Fitting a nanobody to a mixed polar and greasy surface

How does a binder cover greasy side chains without stranding the charges beside them? That is the problem posed by the endospore appendages core domain-containing protein from Legionellaceae. The site lies mostly on beta strands, where lysines, an aspartate and a histidine mingle with valines and a methionine. Every structure and outcome here is a computed prediction rather than a laboratory measurement.

The target sequence, possibly one domain of the protein, is MMKQLNILFLTISMLFTAHQAQAMNLDLAPKGDKVLTNNTMWTIHATCHIHASSAKKTIKIHGVKNNSQVNGKSLNAGQTTSMTVYAEKTVQVTAEPGAQVSIMNLSNEAVQAVCST

The starting binder, a nanobody, is DVQLQASGGGSVQAGGSLRLSCVASQNISEGVSMGWYRQVPGSQRERVALIWLGYKIYAGSVEGRFTISRDNAKNSIYLQMNNLKPEDSAVYYCRAQFISAYWGQGTQVTVSS

Backbone model:
């Protein structure tokens, strides 16, 4: 009982460390798109570090389900926001349980984001 | 799960036209991109066309010749392929990008010289 609880705690800690150090690596190819979902039962607060060239690039984000925020701007279902990314930008993201967003890189250059909670 | 059924492939002479259709098993939000990819044996699947919120994006090799369209009432996307060239010969797959991509079965397009 206690040995199995200790193993479970270590497994949960490694999963939480992997999830917390699980920098969700978001690679947006040129003209590429991705869909992200908060499949947990709680609100996610994430910091995303953008890695891109110095040229300004347009990213569009569309709310598909439930509610999210990007840099404090609400992104509810059916809403779209644009952001300009370049170099080493930081973006704050909040996603309610079940929130789903679609992300499109409208530029001709790849954009990477590493997000952690 | 979403199922995608692609159709409309066939054989055509160079300069000809074909229209591909892809029907989804359920309604798909316009915020979920849909598109057409093609593959020749021994190569990676390449994106041909994508539609997302009314934006249409094409591979440079097909721009001006191919047109993607979406009919949400029929849960369908289409690829109108005009002025076909032998290098357009491939298996064409439709795709819907949820968290994971869902792929249709391929439909063969063969363009003869």
């Amino acid at each position: 009982m206690m040995k199995q609880l200790n193993i479970l705690f270590l497994t949960i800690s490694m999963l939480f460390t992997a999830h917390q150090a699980q920098a969700m690596n978001l690679d947006l190819a040129p003209k590429g798109d991705k869909v992200l979902t908060n499949n947990t039962m709680w609100t996610i607060h994430a910091t995303c570090h953008i890695h891109a060239s110095s040229a300004k690039k347009t990213i569009k984000i569309h709310g598909v389900k439930n509610n999210s925020q990007v840099n404090g701007k609400s992104l509810n279902a059916g809403q779209t926001t644009s952001m300009t990314v370049y170099a080493e930008k930081t973006v704050q993201v909040t996603a309610e349980p079940g929130a789903q967003v679609s992300i499109m890189n409208l530029s001709n250059e790849a954009v990477q984001a590493v997000c952690s909670t | 799960d979403v199922q995608l059924q692609a159709s409309g492939g066939g054989s055509v002479q160079a300069g000809g036209s074909l229209r591909l259709s892809c029907v989804a098993s359920q309604n798909i939000s316009e915020g979920v991109s849909m598109g057409w990819y093609r593959q020749v044996p021994g190569s990676q699947r390449e994106r041909v066309a994508l539609i997302w919120l009314g934006y249409k994006i094409y591979a440079g090799s097909v721009e001006g010749r191919f047109t993607i369209s979406r009919d949400n009432a029929k849960n369908s996307i289409y690829l109108q392929m005009n002025n076909l060239k032998p290098e357009d010969s491939a298996v064409y797959y439709c795709r819907a990008q949820f968290i994971s991509a869902y792929w249709g079965q391929g439909t063969q397009v063969t363009v003869s010289s």

Residues are numbered sequentially along each chain, not by an antibody scheme. At the outset, the binder's CDR2 loop lays Trp52, Leu53, Tyr55 and Ile57 across the target's Lys31, Lys60, His62, Ser102 and Met104. The CDR1 and CDR3 loops and framework Arg47 add further contacts. Each step is compared with the parent sequence, meaning the best design so far.

Is L50Y likely to make the binder stickier toward the target? No, likely far less sticky. Leu50 in CDR2 only grazes the target's Asp33 and Met104, yet with tyrosine there the complex cannot be modelled reliably. A light contact need not mean spare room, and the ring is probably too bulky.

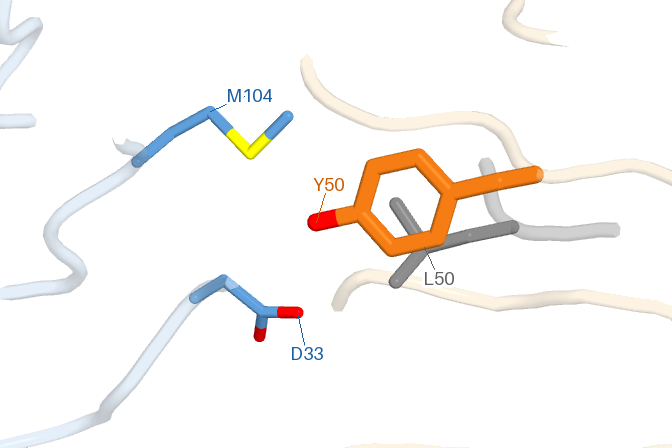
L50Y near the target's Asp33 and Met104, with the old side chain gray, the new one orange and target residues blue. The close-ups each come from a single predicted structure, whose polar contacts are dashed; the text follows the consensus of the predictions, so the two can differ.

Does I57A send predicted binding up, send it down or leave it flat? Down, sharply. Ile57 in CDR2 rests against the target's Lys31 and Met104, and the alanine variant finds no dependable binding position. A methyl group presumably cannot cover the methionine and the lysine's hydrocarbon stem as isoleucine does.

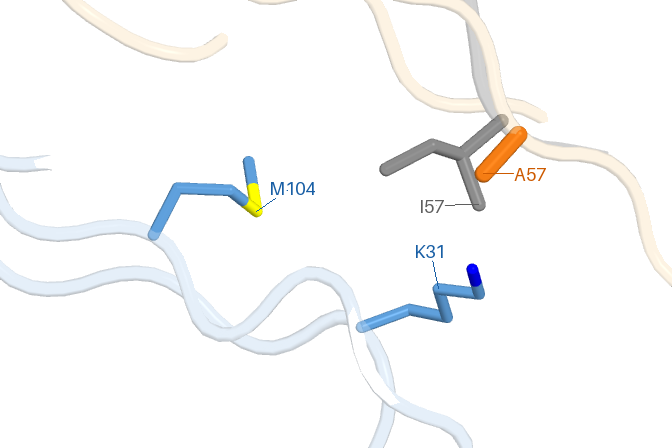
I57A with the target's Lys31 and Met104.

What verdict would you give L53F+Y55F? Very unfavourable; predicted binding falls steeply. In the parent's CDR2, Leu53 leans on the target's His62 and Tyr55 on its Lys60, but the variant has no convincing placement. One substitution adds a ring and the other removes a hydroxyl, and this step cannot separate their effects.

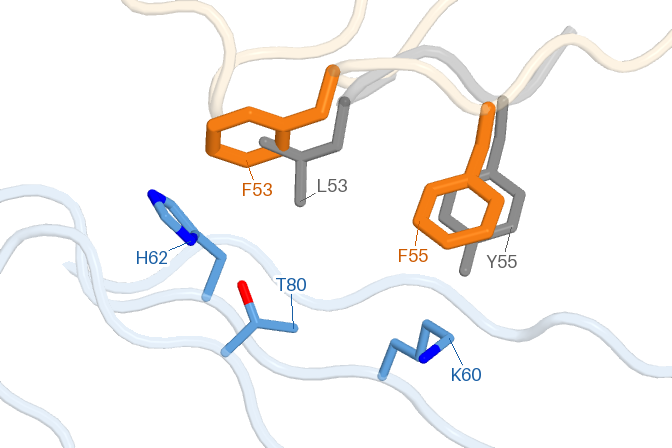
L53F+Y55F with the target's Lys60, His62 and Thr80.

Would you expect the I99L variant to bind less or more avidly than the parent sequence? Less avidly, by prediction. Ile99 in CDR3 sits against the target's Thr37, whereas leucine only brushes Val35, Thr37 and Gln100. The two side chains are isomers, so moving the branch away from the backbone seems to spoil the fit.

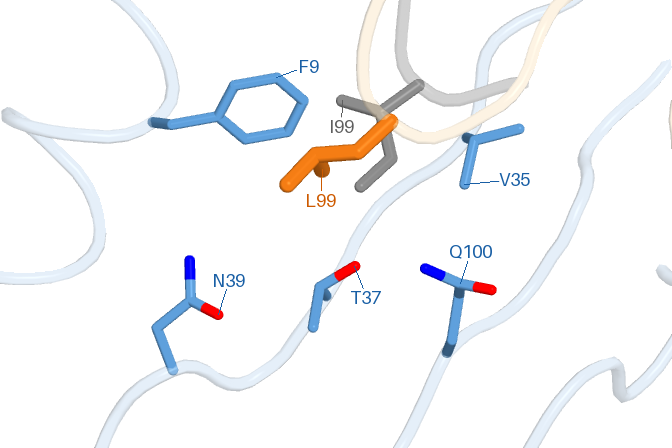
I99L with target residues including Val35, Thr37 and Gln100.

Is G31D+W52G likely to make the binder stickier? No, likely much less sticky. Gly31 in CDR1 hydrogen-bonds through its backbone to the target's Ser102. Trp52 in CDR2 bonds to the same serine and lies against it, Lys60 and Met104. The variant yields no trustworthy complex. Losing so broad a ring is an obvious suspect, but the new aspartate may share the blame.

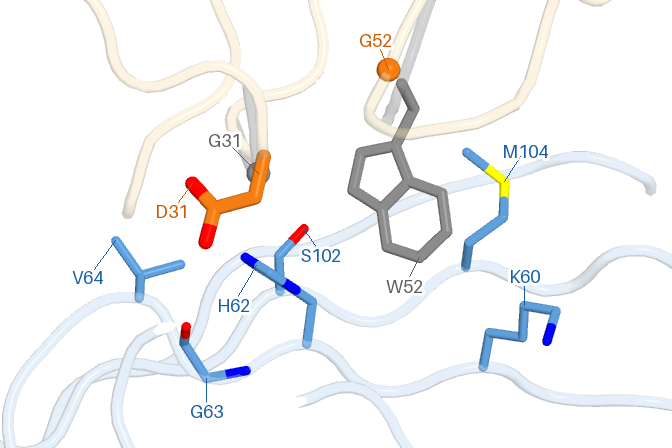
G31D+W52G laid onto the earlier design's pose, with target residues including Lys60, Ser102 and Met104.

Up, down or flat: what does G54D do to predicted binding? Up. Neither glycine nor aspartate at this CDR2 position keeps steady contact with the target. Next door, however, the binder's Tyr55 gains a hydrogen bond to the target's Lys60 and settles against Leu106. The effect looks indirect, perhaps through the shape of the loop. G54D joins the parent sequence.

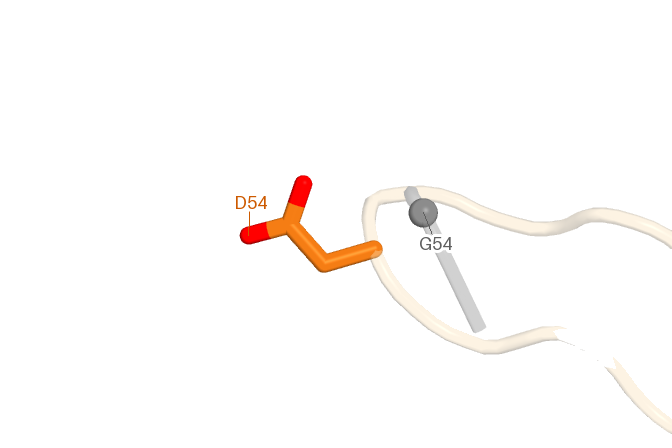
G54D, with no target residue close enough to be drawn.

What is your verdict on I99V? Favourable; predicted binding goes up. The shorter CDR3 side chain trades contact with the target's Thr37 for contact with Val35, a good hydrophobic match. Valine keeps the branch near the backbone that leucine lacks, which may explain their different fortunes. I99V is carried forward.

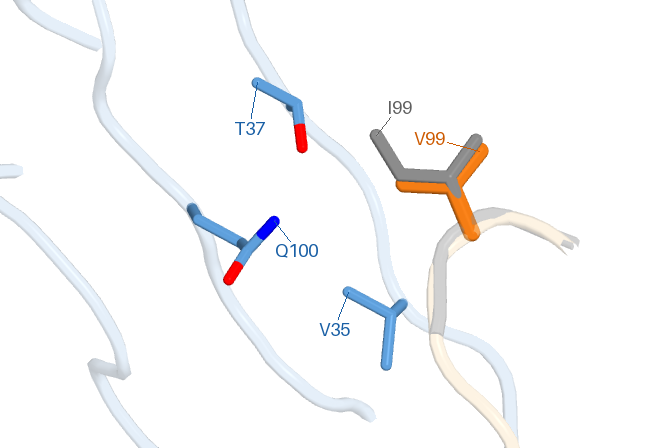
I99V with the target's Val35, Thr37 and Gln100.

Does the G31A+L53V variant bind less or more avidly than its parent? More avidly, in the prediction. Ala31 gives up glycine's backbone bond to the target's Ser102, Val53 takes over leucine's contact with His62, and the whole binder shifts. Its Val32 now meets the target's His62 and Val64, and its Arg47 forms a salt bridge with Asp33. These gains apparently outweigh the loss of the binder's Ser33 bond to Asp33 and its Val99 contact with Val35. Both substitutions are kept, though this step credits neither alone.

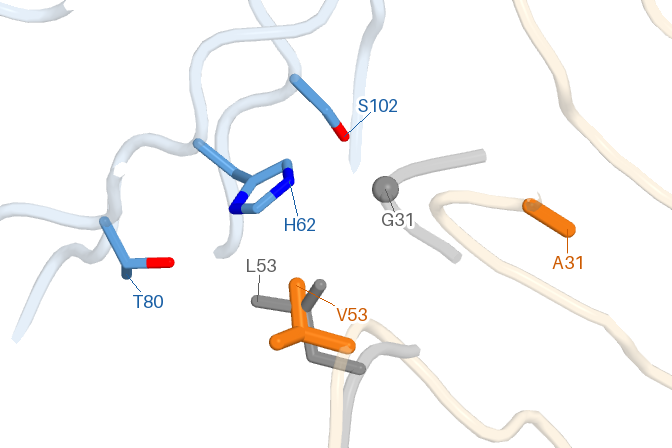
G31A+L53V with the target's His62, Thr80 and Ser102.

Is V53L+Y55N likely to make the binder stickier? No, likely about the same. Leucine meets the target's His62 as valine does. Asn55 keeps tyrosine's contact with the target's Leu106 but neither bonds to Lys60 nor rests on it, suggesting that those lysine contacts are dispensable here. The parent stands.

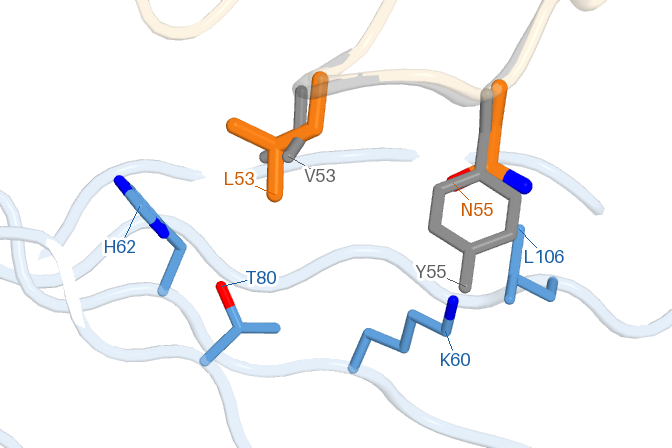
V53L+Y55N with the target's Lys60, His62, Thr80 and Leu106.

With V53L alone, is predicted binding up, down or flat? Essentially flat. Either aliphatic side chain lies against the target's His62. Since restoring leucine costs nothing evident, the earlier gain from G31A+L53V probably owes more to the alanine. Val53 stays.

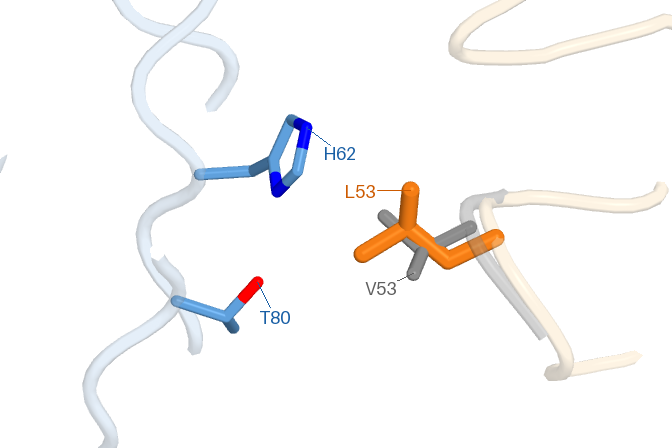
V53L with the target's His62 and Thr80.

How would you judge Y55T? Neutral; predicted binding hardly moves. Threonine loses tyrosine's hydrogen bond and only skims the target's Lys60 and Leu106, while the binder's Trp52 picks up contact with Ile61. Position 55 again looks forgiving, and the parent is unchanged.

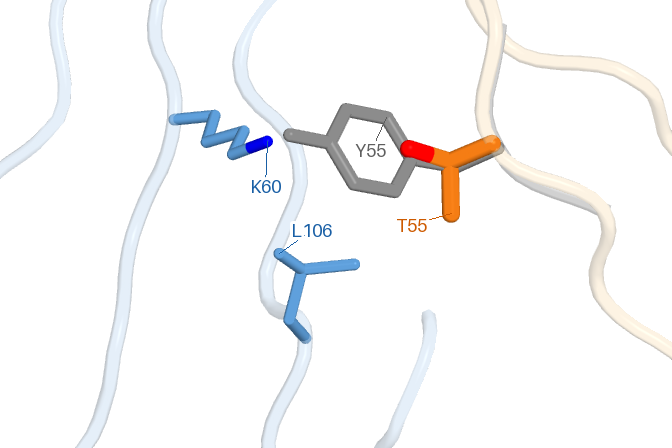
Y55T with the target's Lys60 and Leu106.

Should the I57W variant bind less or more avidly? Less avidly, as modelled. Tryptophan keeps isoleucine's contact with the target's Lys31 but leaves Met104. The binder's Leu50 and Tyr55 take up that methionine and Trp52 reaches Ile61, but Tyr55 lets go of Lys60. The large ring seems to force a rearrangement that fits less well.

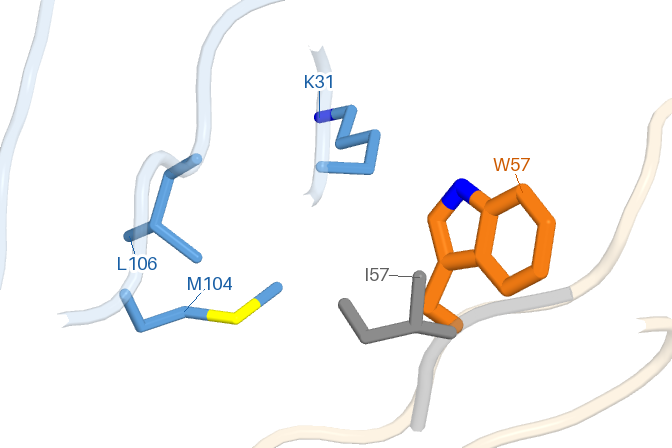
I57W with the target's Lys31, Met104 and Leu106.

Is V53L+I57R likely to make the binder stickier? No, likely far less sticky. Leu53 still meets the target's His62, and Arg57 touches Lys31 and Met104 as isoleucine does, so the contacts alone do not explain the fall. Because V53L is neutral by itself, suspicion falls on the arginine, whose positive charge beside a lysine is plausibly repulsive.

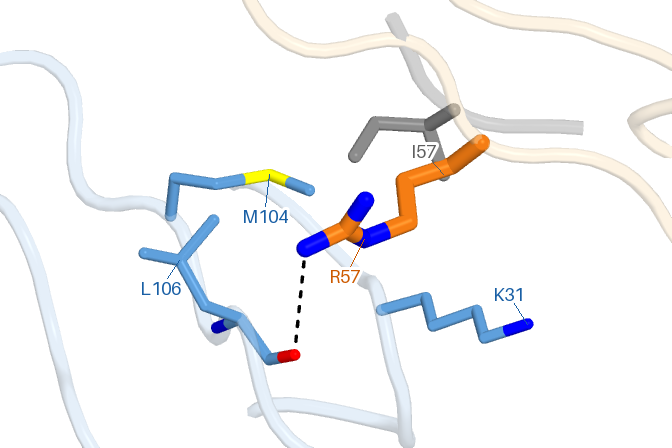
I57R with the target's Lys31, Met104 and Leu106.

Up, down or flat: where does I57D take predicted binding? Down. Aspartate stays against the target's Lys31 and forms a salt bridge with it, but abandons Met104 to the binder's Leu50 and Tyr55. That tyrosine leaves Lys60 to bond with Lys31, and the binder's Val99 loses a backbone hydrogen bond to the target's Gln100. Pairing charges apparently cannot replace a well-fitted hydrophobic side chain here.

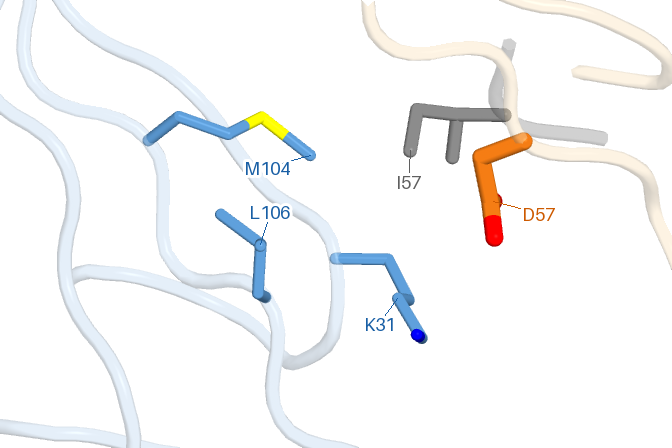
I57D with the target's Lys31, Met104 and Leu106.

What verdict does V32T+V53Y deserve? Strongly unfavourable; predicted binding drops a long way. In CDR1, Thr32 touches the target's Val35 instead of His62 and Val64, while Tyr53 keeps His62 and reaches Ser102. The binder's Ser33 regains its bond to Asp33, but Tyr55 loses Leu106 and Val99 its bond to Gln100. Either the new polarity or the new bulk could be responsible.

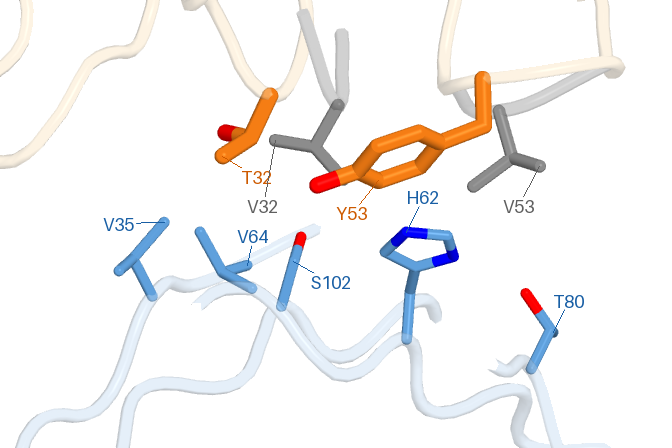
V32T+V53Y with target residues including Val35, His62, Val64 and Ser102.

Is the L50A+Y55E variant expected to bind less or more avidly? About equally avidly. Alanine drops leucine's faint contacts with the target's Asp33 and Met104. Glutamate replaces tyrosine's hydrogen bond to Lys60 with a salt bridge and still touches Leu106. Both positions may simply tolerate these changes, though a gain and a loss could be cancelling. Neither is kept.

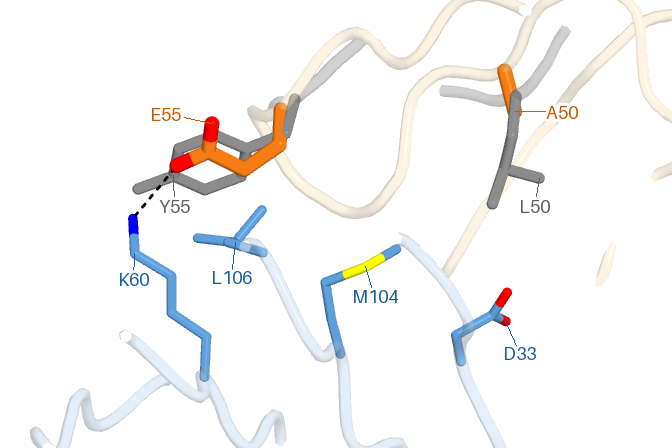
L50A+Y55E with the target's Asp33, Lys60, Met104 and Leu106.

Is V32N likely to make the binder stickier? No, likely much less sticky. Asparagine retains valine's contact with the target's Val64 but loses His62, and the binder's Tyr55 comes away from Leu106. An amide is probably a poor match for a patch where valine buries nonpolar surface, a reading that also fits the variant carrying Thr32.

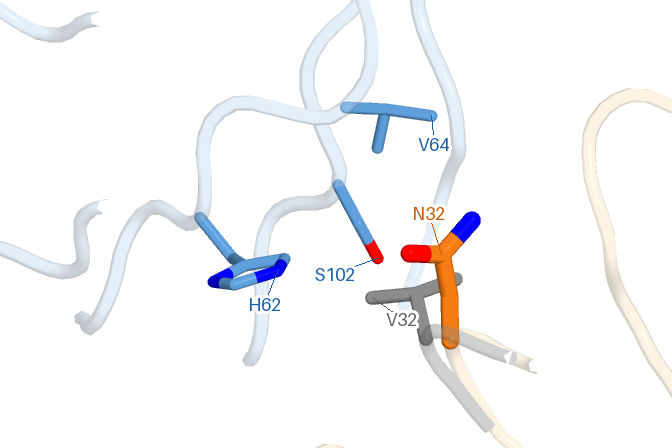
V32N with the target's His62, Val64 and Ser102.

Does S33D leave predicted binding up, down or flat? Down, steeply. The binder's Ser33, in CDR1, is only in glancing contact with the target's Asp33. Substituting aspartate brings two negative charges close together, and their repulsion is the likely cost.

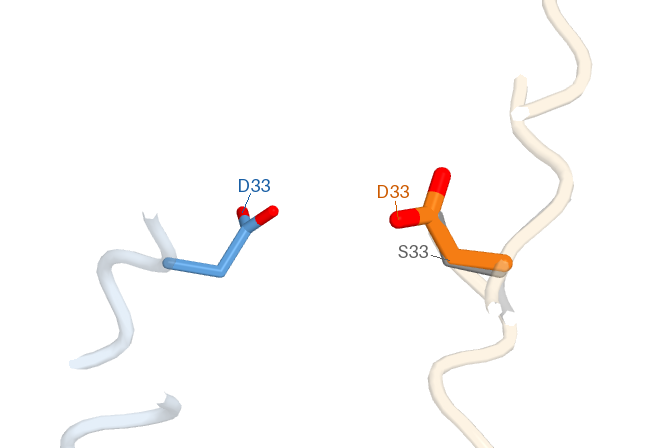
The binder's S33D substitution beside the target's Asp33.

What verdict would you give F98L? Neutral; predicted binding is roughly level. Phenylalanine and leucine at this CDR3 position both just skirt the target's Val64 and Gln100, and the binder's Trp52 gains contact with Ile61. The aromatic ring seems to contribute little, and the parent is retained.

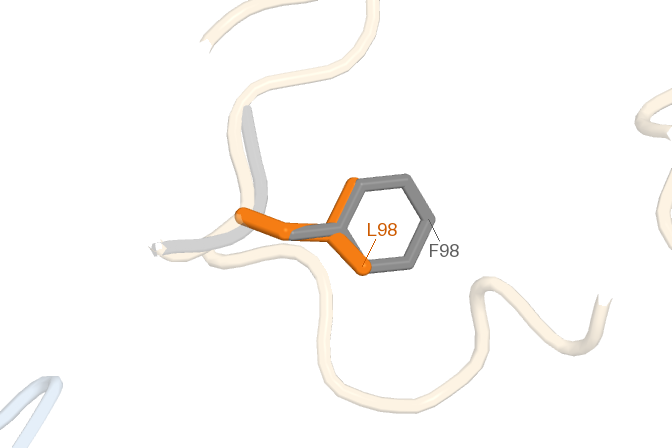
F98L, with no target residue close enough to be drawn.

The best design overall carries G31A+L53V+G54D+I99V. It is predicted to bind far better than the starting nanobody, and its interface is modelled with confidence.

Its sequence is DVQLQASGGGSVQAGGSLRLSCVASQNISEAVSMGWYRQVPGSQRERVALIWVDYKIYAGSVEGRFTISRDNAKNSIYLQMNNLKPEDSAVYYCRAQFVSAYWGQGTQVTVSS

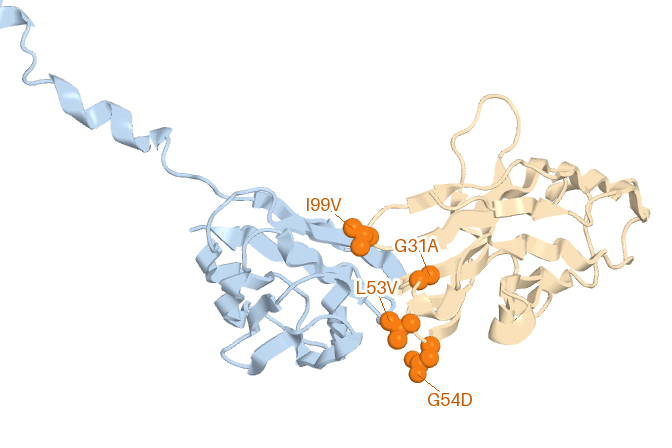
The whole final complex, with the target pale blue, the binder pale orange and side chains that differ from the start as orange spheres.

So what does this target want from a binder? The predictions favour a central aromatic flanked by modest aliphatic side chains. The binder's Trp52 spans the target's Asp33, Lys60, His62, Ser102 and Met104 and hydrogen-bonds to the serine, although it is never substituted alone. Ile57 covers the target's Lys31 and Met104, and smaller, larger and charged replacements all fare worse. Val32 supplies nonpolar cover for the target's His62 and Val64, with valine or leucine at binder position 53 also meeting the histidine.

Around that core, the binder's Arg47 pairs with the target's Asp33 and bonds to the backbone of Lys31, Gln97 rests on Val35, and Val99 makes a backbone bond to Gln100. Valine is the preferred side chain at 99, while Ala31 and Asp54 appear to help indirectly. Binder positions 55 and 98 leave room for choice.

The predictions argue against tyrosine at binder position 50, a polar side chain at 32, a negative charge at 33 and, less certainly, an aromatic ring at 53. Above all, they favour keeping the greasy patches snugly covered, since a new salt bridge to either lysine brings no net gain in these variants.